Mutating a minibinder against a hydrolase

The target is a hydrolase, or possibly one domain of it: MVDDENTRFGLPRGATGFYRPKEGPLPETDLRTFRGALYAAARAAGGTVGQVESQAYPRTFHTASVVDATGERIILCHAYHPWIAFAQERRDWYSEEFVAPPPWADTFTHAGFVVLDPQRLTTPLSDLDTSVLTQGEWRQIRFYGIASLGGVIFNAWD

The starting binder is a 94-residue minibinder: MDPIEREFLRAFREAAKAFDKLRRLLRKAPSPEDREAVRRLLQEEFAAFKRGYDEIMAQAKDPETRARIFRKYLRVVREYNRIMRKYFGEEDAQ

All structures here are computed rather than measured, so read every effect on binding as a prediction.

Q: Should I expect the binder mutation R75->F to leave binding to the target intact, or change it?

A: Change it, for the better, as modeled. In the binder's third helix, R75 hydrogen-bonds to the target's Y144 and the backbone of A156. F75 instead packs against target loop residues P58, D92 and A156, which suggests that this spot rewards a broad ring more than those polar links. This mutant becomes the parent sequence, the baseline for further mutations.

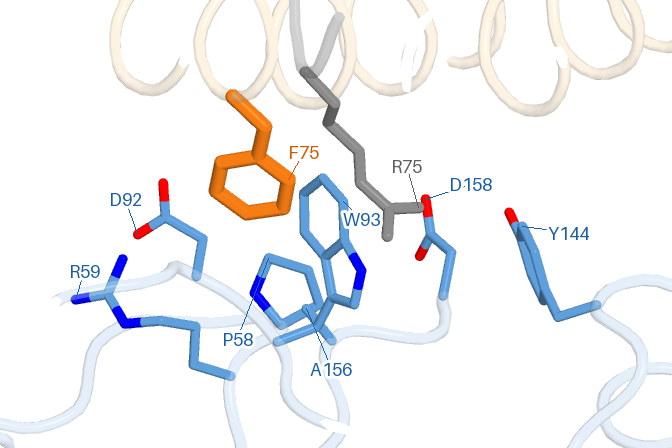
R75->F near the target's P58, D92, Y144 and A156, with the old side chain gray, the new one orange and target residues blue. These views use one predicted model apiece and draw its polar contacts as dashes; the text goes by what most predictions agree on, which may be fewer bonds.

Q: How would predicted binding shift if the binder took on R68->K and R71->Y?

A: It would likely weaken. In the third helix, R68 rests against the target's D158, which K68 only grazes. Y71 keeps R71's packing against the target's Y57 but cannot keep its salt bridge to D158. A looser hold on that acid may be the cost, though neither mutation is tested alone. The parent sequence stays.

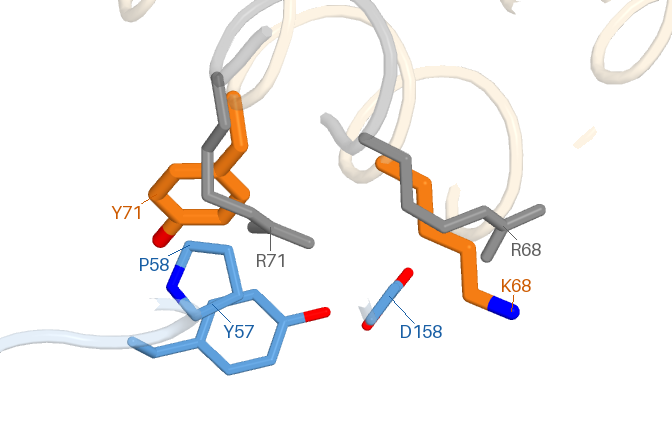
R68->K and R71->Y beside the target's Y57, P58 and D158.

Q: Do F12->Y and A16->R together improve predicted binding?

A: Yes. Both lie in the binder's first helix. Y12 keeps F12's contact with the target's Y144 but leaves W93, while R16 extends alanine's contact with W93 to reach Y144 too. Arginine's long chain may cover these aromatic rings better, but the credit belongs to the pair. Both mutations join the parent sequence.

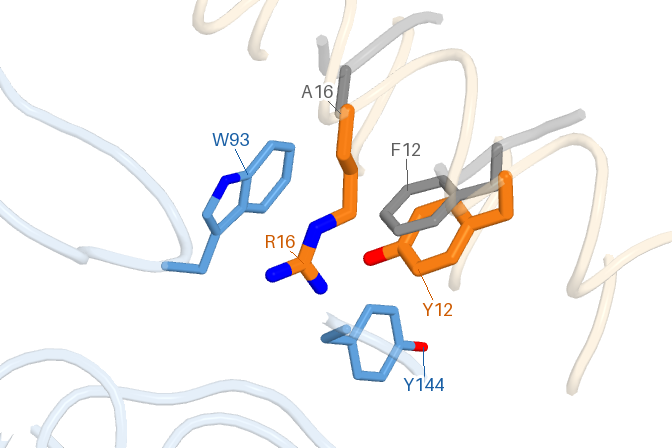
F12->Y and A16->R with the target's W93 and Y144.

Q: Should I expect K72->R to preserve binding, or change it?

A: Change it, for the worse, in the model. This third-helix position keeps its salt bridge to the target's D158, and the binder's Y12 and R13 gain hydrogen bonds to that residue. However, the binder's L9, Y12 and R13 lose contacts with the target's helical F143 and Y144. The bulkier arginine may favor D158 at the expense of that aromatic patch. K72 stays.

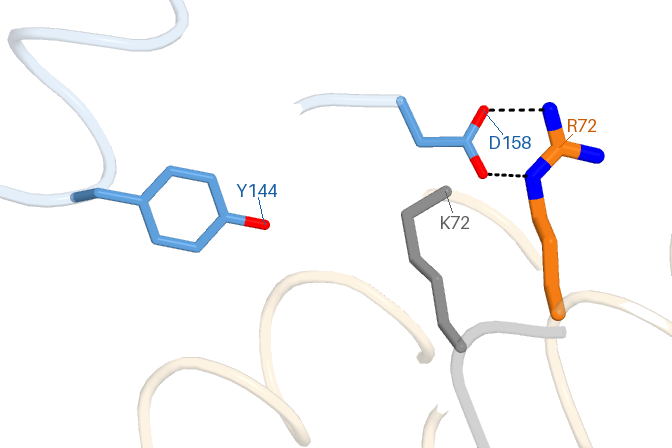
K72->R near the target's Y144 and D158.

Q: How would modeled binding shift if the binder took on K72->Y?

A: It would likely weaken sharply, and no reliable bound arrangement emerges. Tyrosine lacks the charge for K72's salt bridge to the target's D158. Since arginine also falls short, this position seems to need both lysine's charge and its slim shape. The mutant is dropped.

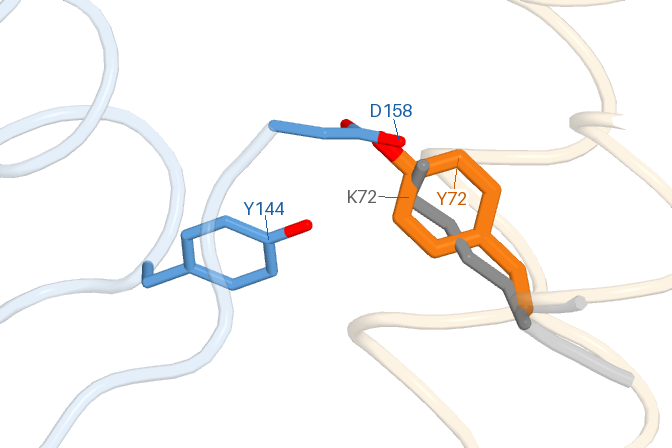
K72->Y overlaid on the parent's pose, near the target's Y144 and D158.

Q: Does E79->D improve predicted binding?

A: No, it makes it much worse. Like E79, the shorter third-helix D79 forms a salt bridge with the target's R91 and touches W93. Elsewhere, the binder's R71 and R82 stop packing against the target's Y57 and R91, respectively. Shortening the acid may shift the helix, but the contacts do not fully explain so large a loss. E79 stays.

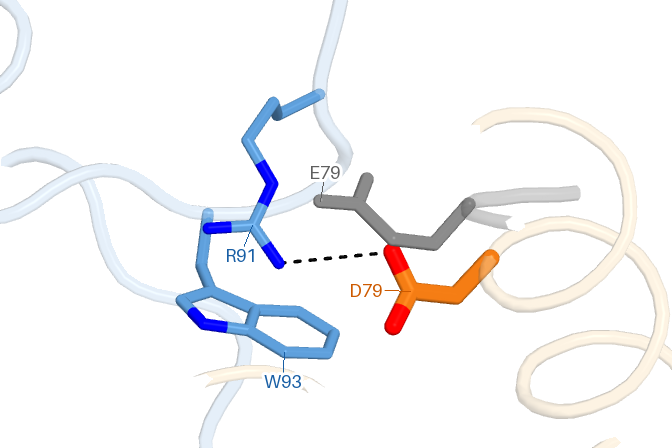
E79->D with the target's R91 and W93.

Q: Should I expect K72->R with R78->A to leave binding intact, or change it?

A: Change it, greatly for the worse: the prediction cannot place this mutant with confidence. The binder's third-helix R78 forms salt bridges with the target's E53 and D92, despite the nearby positive R59, and alanine can make neither. K72->R alone is less damaging, so losing R78 probably adds to the harm. Neither mutation is kept.

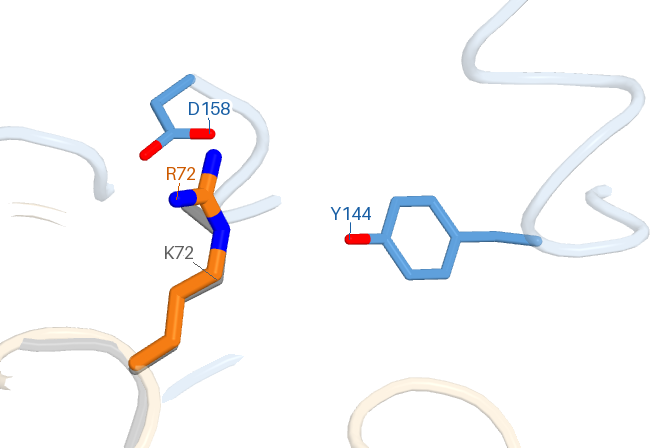
K72->R from the double mutant, overlaid on the parent's pose near the target's Y144 and D158.

Q: How would predicted binding shift if the binder took on Y87->K?

A: It would likely become far weaker. Late in the third helix, Y87's hydrogen bond to the target's E89 becomes a salt bridge, while the binder's R23 and R82 lose packing against the target's E89 and R91, respectively. The ring may help organize this edge of the interface in a way that an added charge cannot. Y87 stays.

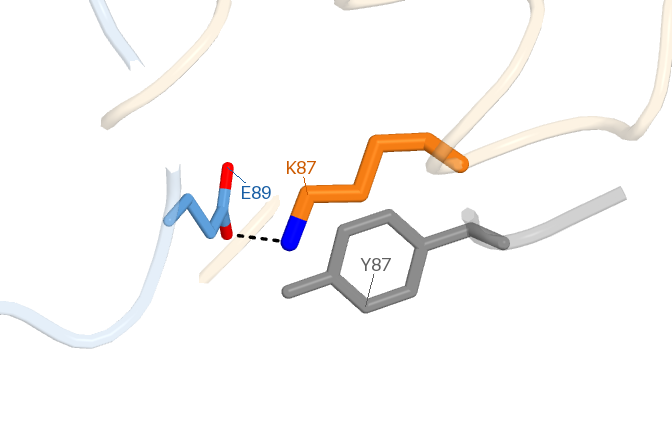
Y87->K beside the target's E89.

Q: Does D20->F with R78->A improve modeled binding?

A: No, it makes it far worse, with no trustworthy complex predicted. The binder's first-helix D20 sits near the target's like-charged E97 but forms a salt bridge with R91. Phenylalanine removes that pairing, and A78 again gives up the bridges to the target's E53 and D92. The damage cannot be divided between the mutations, and both are dropped.

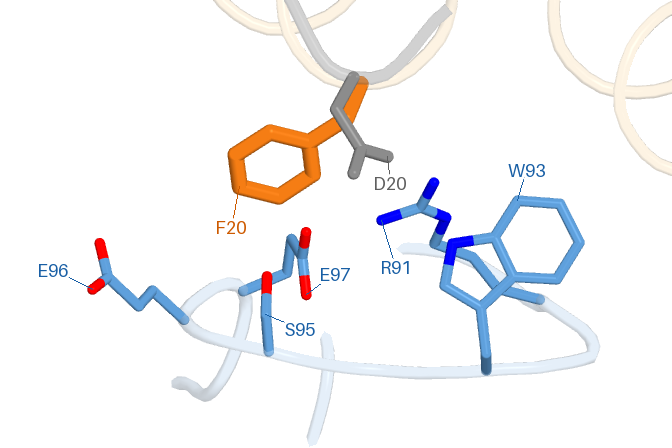
D20->F from the double mutant, overlaid on the parent's pose near the target's R91, W93 and E97.

Q: Should I expect L9->K to leave binding intact, or change it?

A: Change it, for the better, according to the model. The first-helix L9 packs against the target's F143. K9 keeps that contact, reaches Y144, hydrogen-bonds to Q140 and forms a salt bridge with D158. Lysine probably suits this spot because its hydrocarbon stem lies along the rings while its tip finds polar partners. The binder's R16 also gains hydrogen bonds to the target's N155 and the A156 backbone. K9 joins the parent sequence.

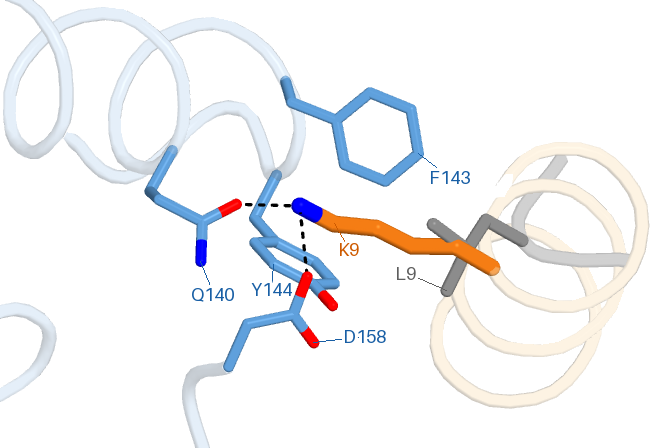
L9->K among the target's Q140, F143, Y144 and D158.

Q: How would predicted binding shift if the binder took on F75->Y?

A: It would probably not shift much. Both rings pack against the target's P58, R59, D92 and A156. Tyrosine adds a hydrogen bond to R59, but the binder's K9 loses the target's D158 and its R16 loses N155, so gains and losses may cancel. The parent sequence keeps F75.

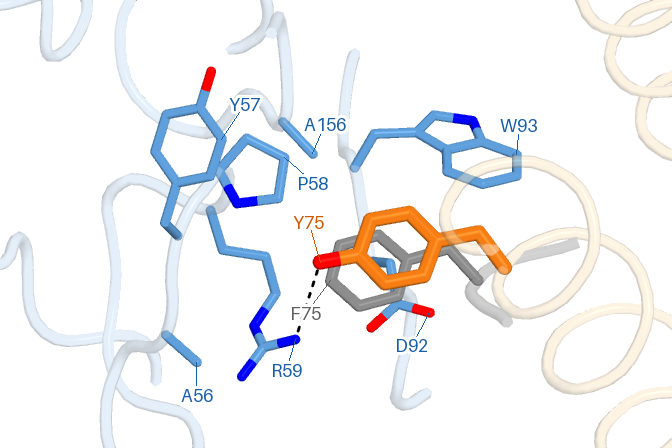
F75->Y with the target's P58, R59, D92 and A156.

Q: Does D20->W improve predicted binding?

A: No, it makes it much worse, and the model finds no dependable binding position. In the current parent sequence, D20 pairs with the target's R91 and hydrogen-bonds to W93. Both mutants with a ring at position 20 fare badly, and this one has no other mutation, suggesting that a small acid fits best. D20 stays.

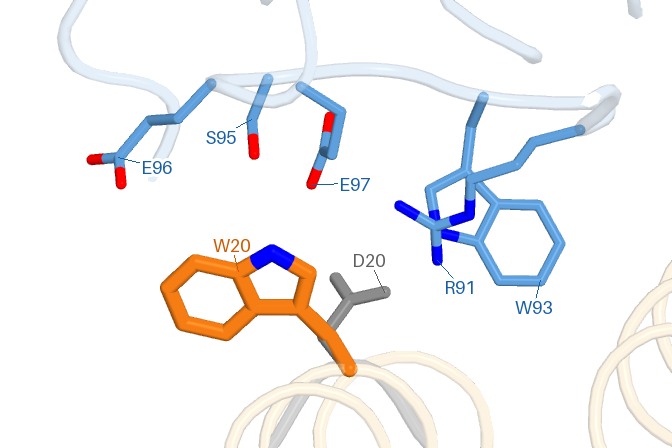
D20->W overlaid on the parent's pose, near the target's R91, W93 and E97.

Q: Should I expect R23->V to preserve binding, or change it?

A: Change it, for the worse, as computed. The first-helix R23 forms a salt bridge with the target's E89 and lies against R91, whereas the short valine makes no lasting target contact. Those interactions apparently outweigh any repulsion between the arginines. R23 is retained.

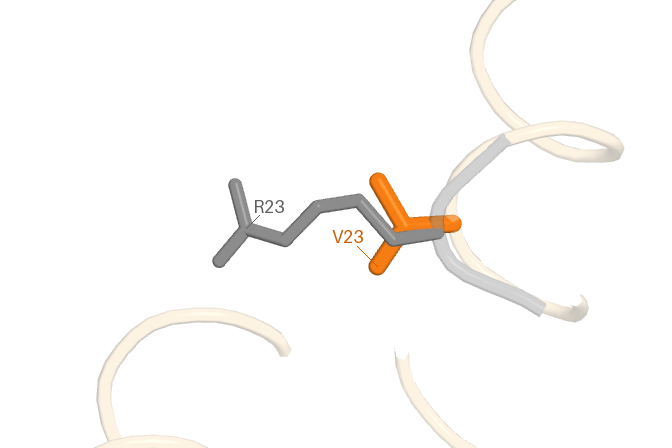
R23->V with the earlier binder overlaid on the mutant's pose and no target residue close enough to draw.

Q: How would modeled binding shift if the binder took on R16->H?

A: It would likely weaken. H16 still packs against the target's W93 and Y144 and adds a hydrogen bond to W93, but it loses arginine's bonds to N155 and the A156 backbone. Histidine is probably too short to serve both the rings and that loop. R16 stays.

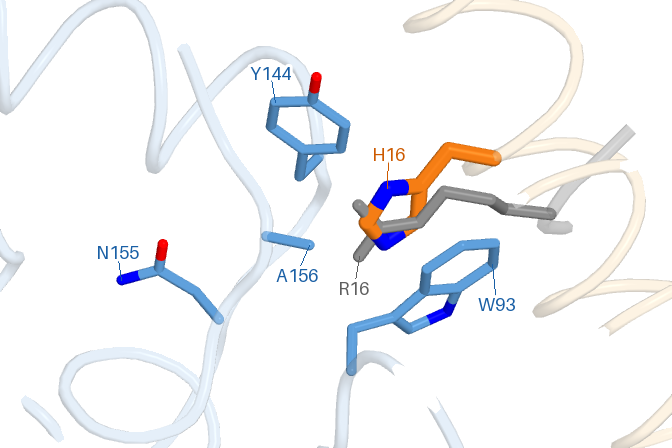
R16->H among the target's W93, Y144, N155 and A156.

Q: Does F75->N improve predicted binding?

A: No, it makes it worse. N75 touches only the target's D92, giving up P58, R59 and A156. A small polar side chain seems unable to cover the surface that phenylalanine or tyrosine covers. The parent sequence is unchanged.

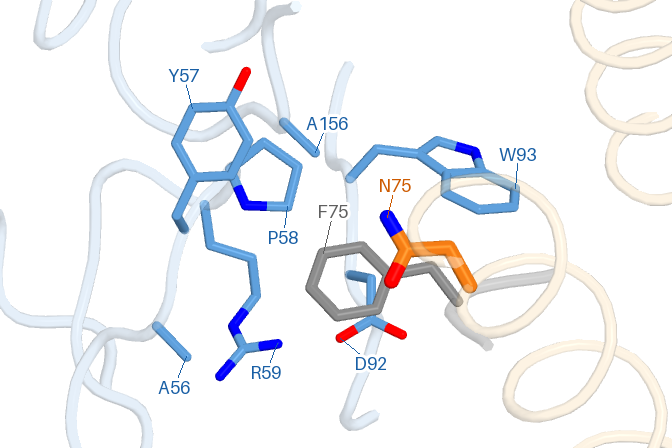
F75->N near the target's P58, R59, D92 and A156.

Q: Should I expect F19->Y with D34->E to leave binding intact, or change it?

A: Leave it roughly intact, by prediction. Neither position 19 in the binder's first helix nor position 34 in its second makes sustained contact with the target, before or after. Conservative swaps at such positions plausibly matter little. Neither is carried forward.

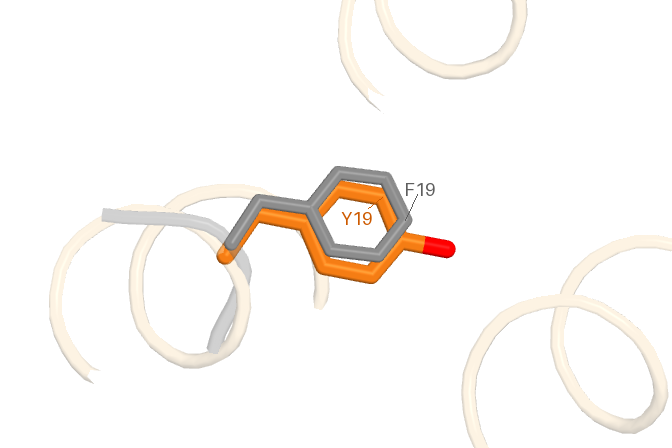
F19->Y from the double mutant, with no target residue close enough to draw.

Q: How would predicted binding shift if the binder took on R10->Q and F75->Q?

A: It would likely weaken. The first-helix R10 packs against the target's F143, which Q10 hardly reaches. Q75, like N75, keeps only the target's D92. That resemblance points to the missing ring as one cause, though R10->Q may contribute. Both are dropped.

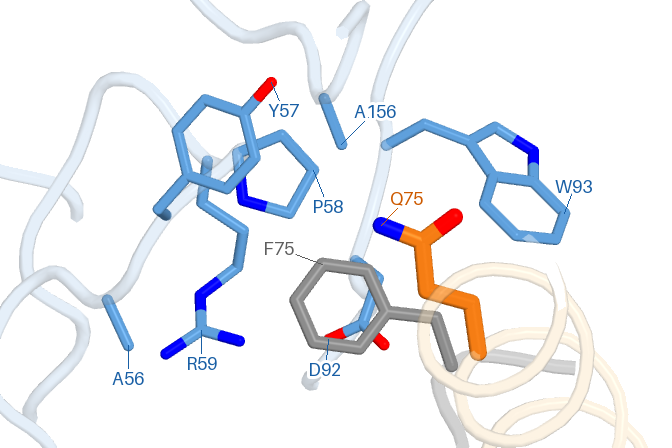
F75->Q from the double mutant, near the target's P58, R59, D92 and A156.

Q: Does F75->Y with R78->M improve modeled binding?

A: No, it makes it worse. Y75 packs against the target's P58, D92, W93 and A156, but the uncharged M78 only brushes D92 and loses the salt bridges to it and E53. Because F75->Y alone is about neutral, R78->M is the likely cause. The parent sequence stays.

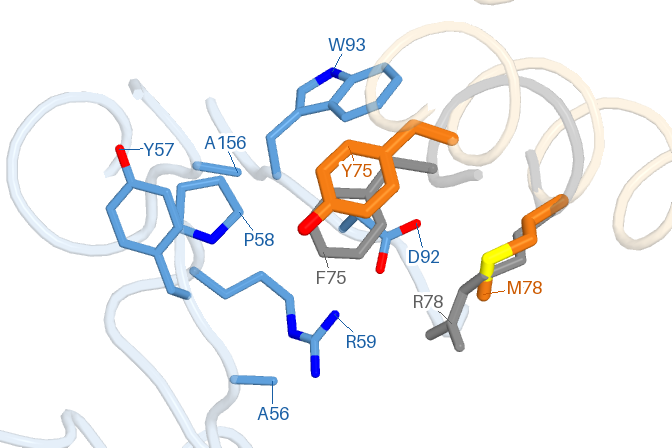
F75->Y and R78->M near the target's P58, R59, D92, W93 and A156.

The best design overall carries L9->K, F12->Y, A16->R and R75->F. It is predicted to bind far better than the starting binder, with a confidently modeled interface.

Its sequence is: MDPIEREFKRAYREARKAFDKLRRLLRKAPSPEDREAVRRLLQEEFAAFKRGYDEIMAQAKDPETRARIFRKYLFVVREYNRIMRKYFGEEDAQ

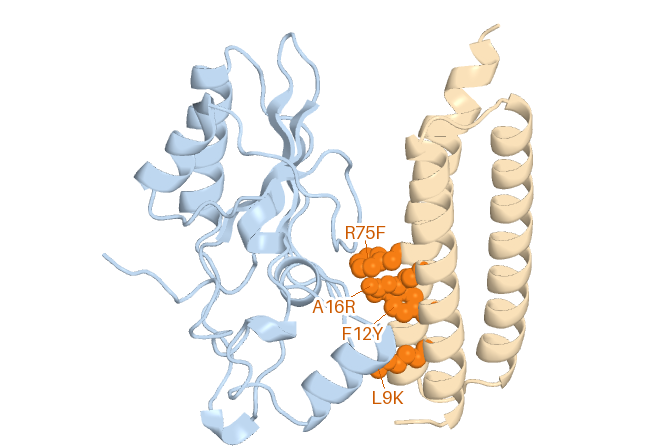
The whole final complex, with the target pale blue, the binder pale orange and side chains that differ from the start as orange spheres.

Against this target, the predictions favor an aromatic ring at binder position 75, phenylalanine or tyrosine, covering the target's P58, R59, D92 and A156. They also favor long, positive side chains at binder positions 9 and 16. K9 and R16 lie along the target's aromatic F143, Y144 and W93 while reaching polar partners beyond. The binder's Y12 packs in the same region, though its own benefit is untested.

Around these, the predictions favor matched charges of the proper length. The binder's K72 pairs with the target's D158, R78 with E53 and D92, and R23 with E89, while the binder's D20 and E79 both pair with the target's R91. Tyrosine is preferred to lysine at binder position 87. The modeled results argue against bulky rings at binder positions 20 or 72, small polar residues at 75, shorter side chains at 16 or 79, and uncharged ones at 23 or 78. Even a swap that preserves charge and a salt bridge can lower predicted binding.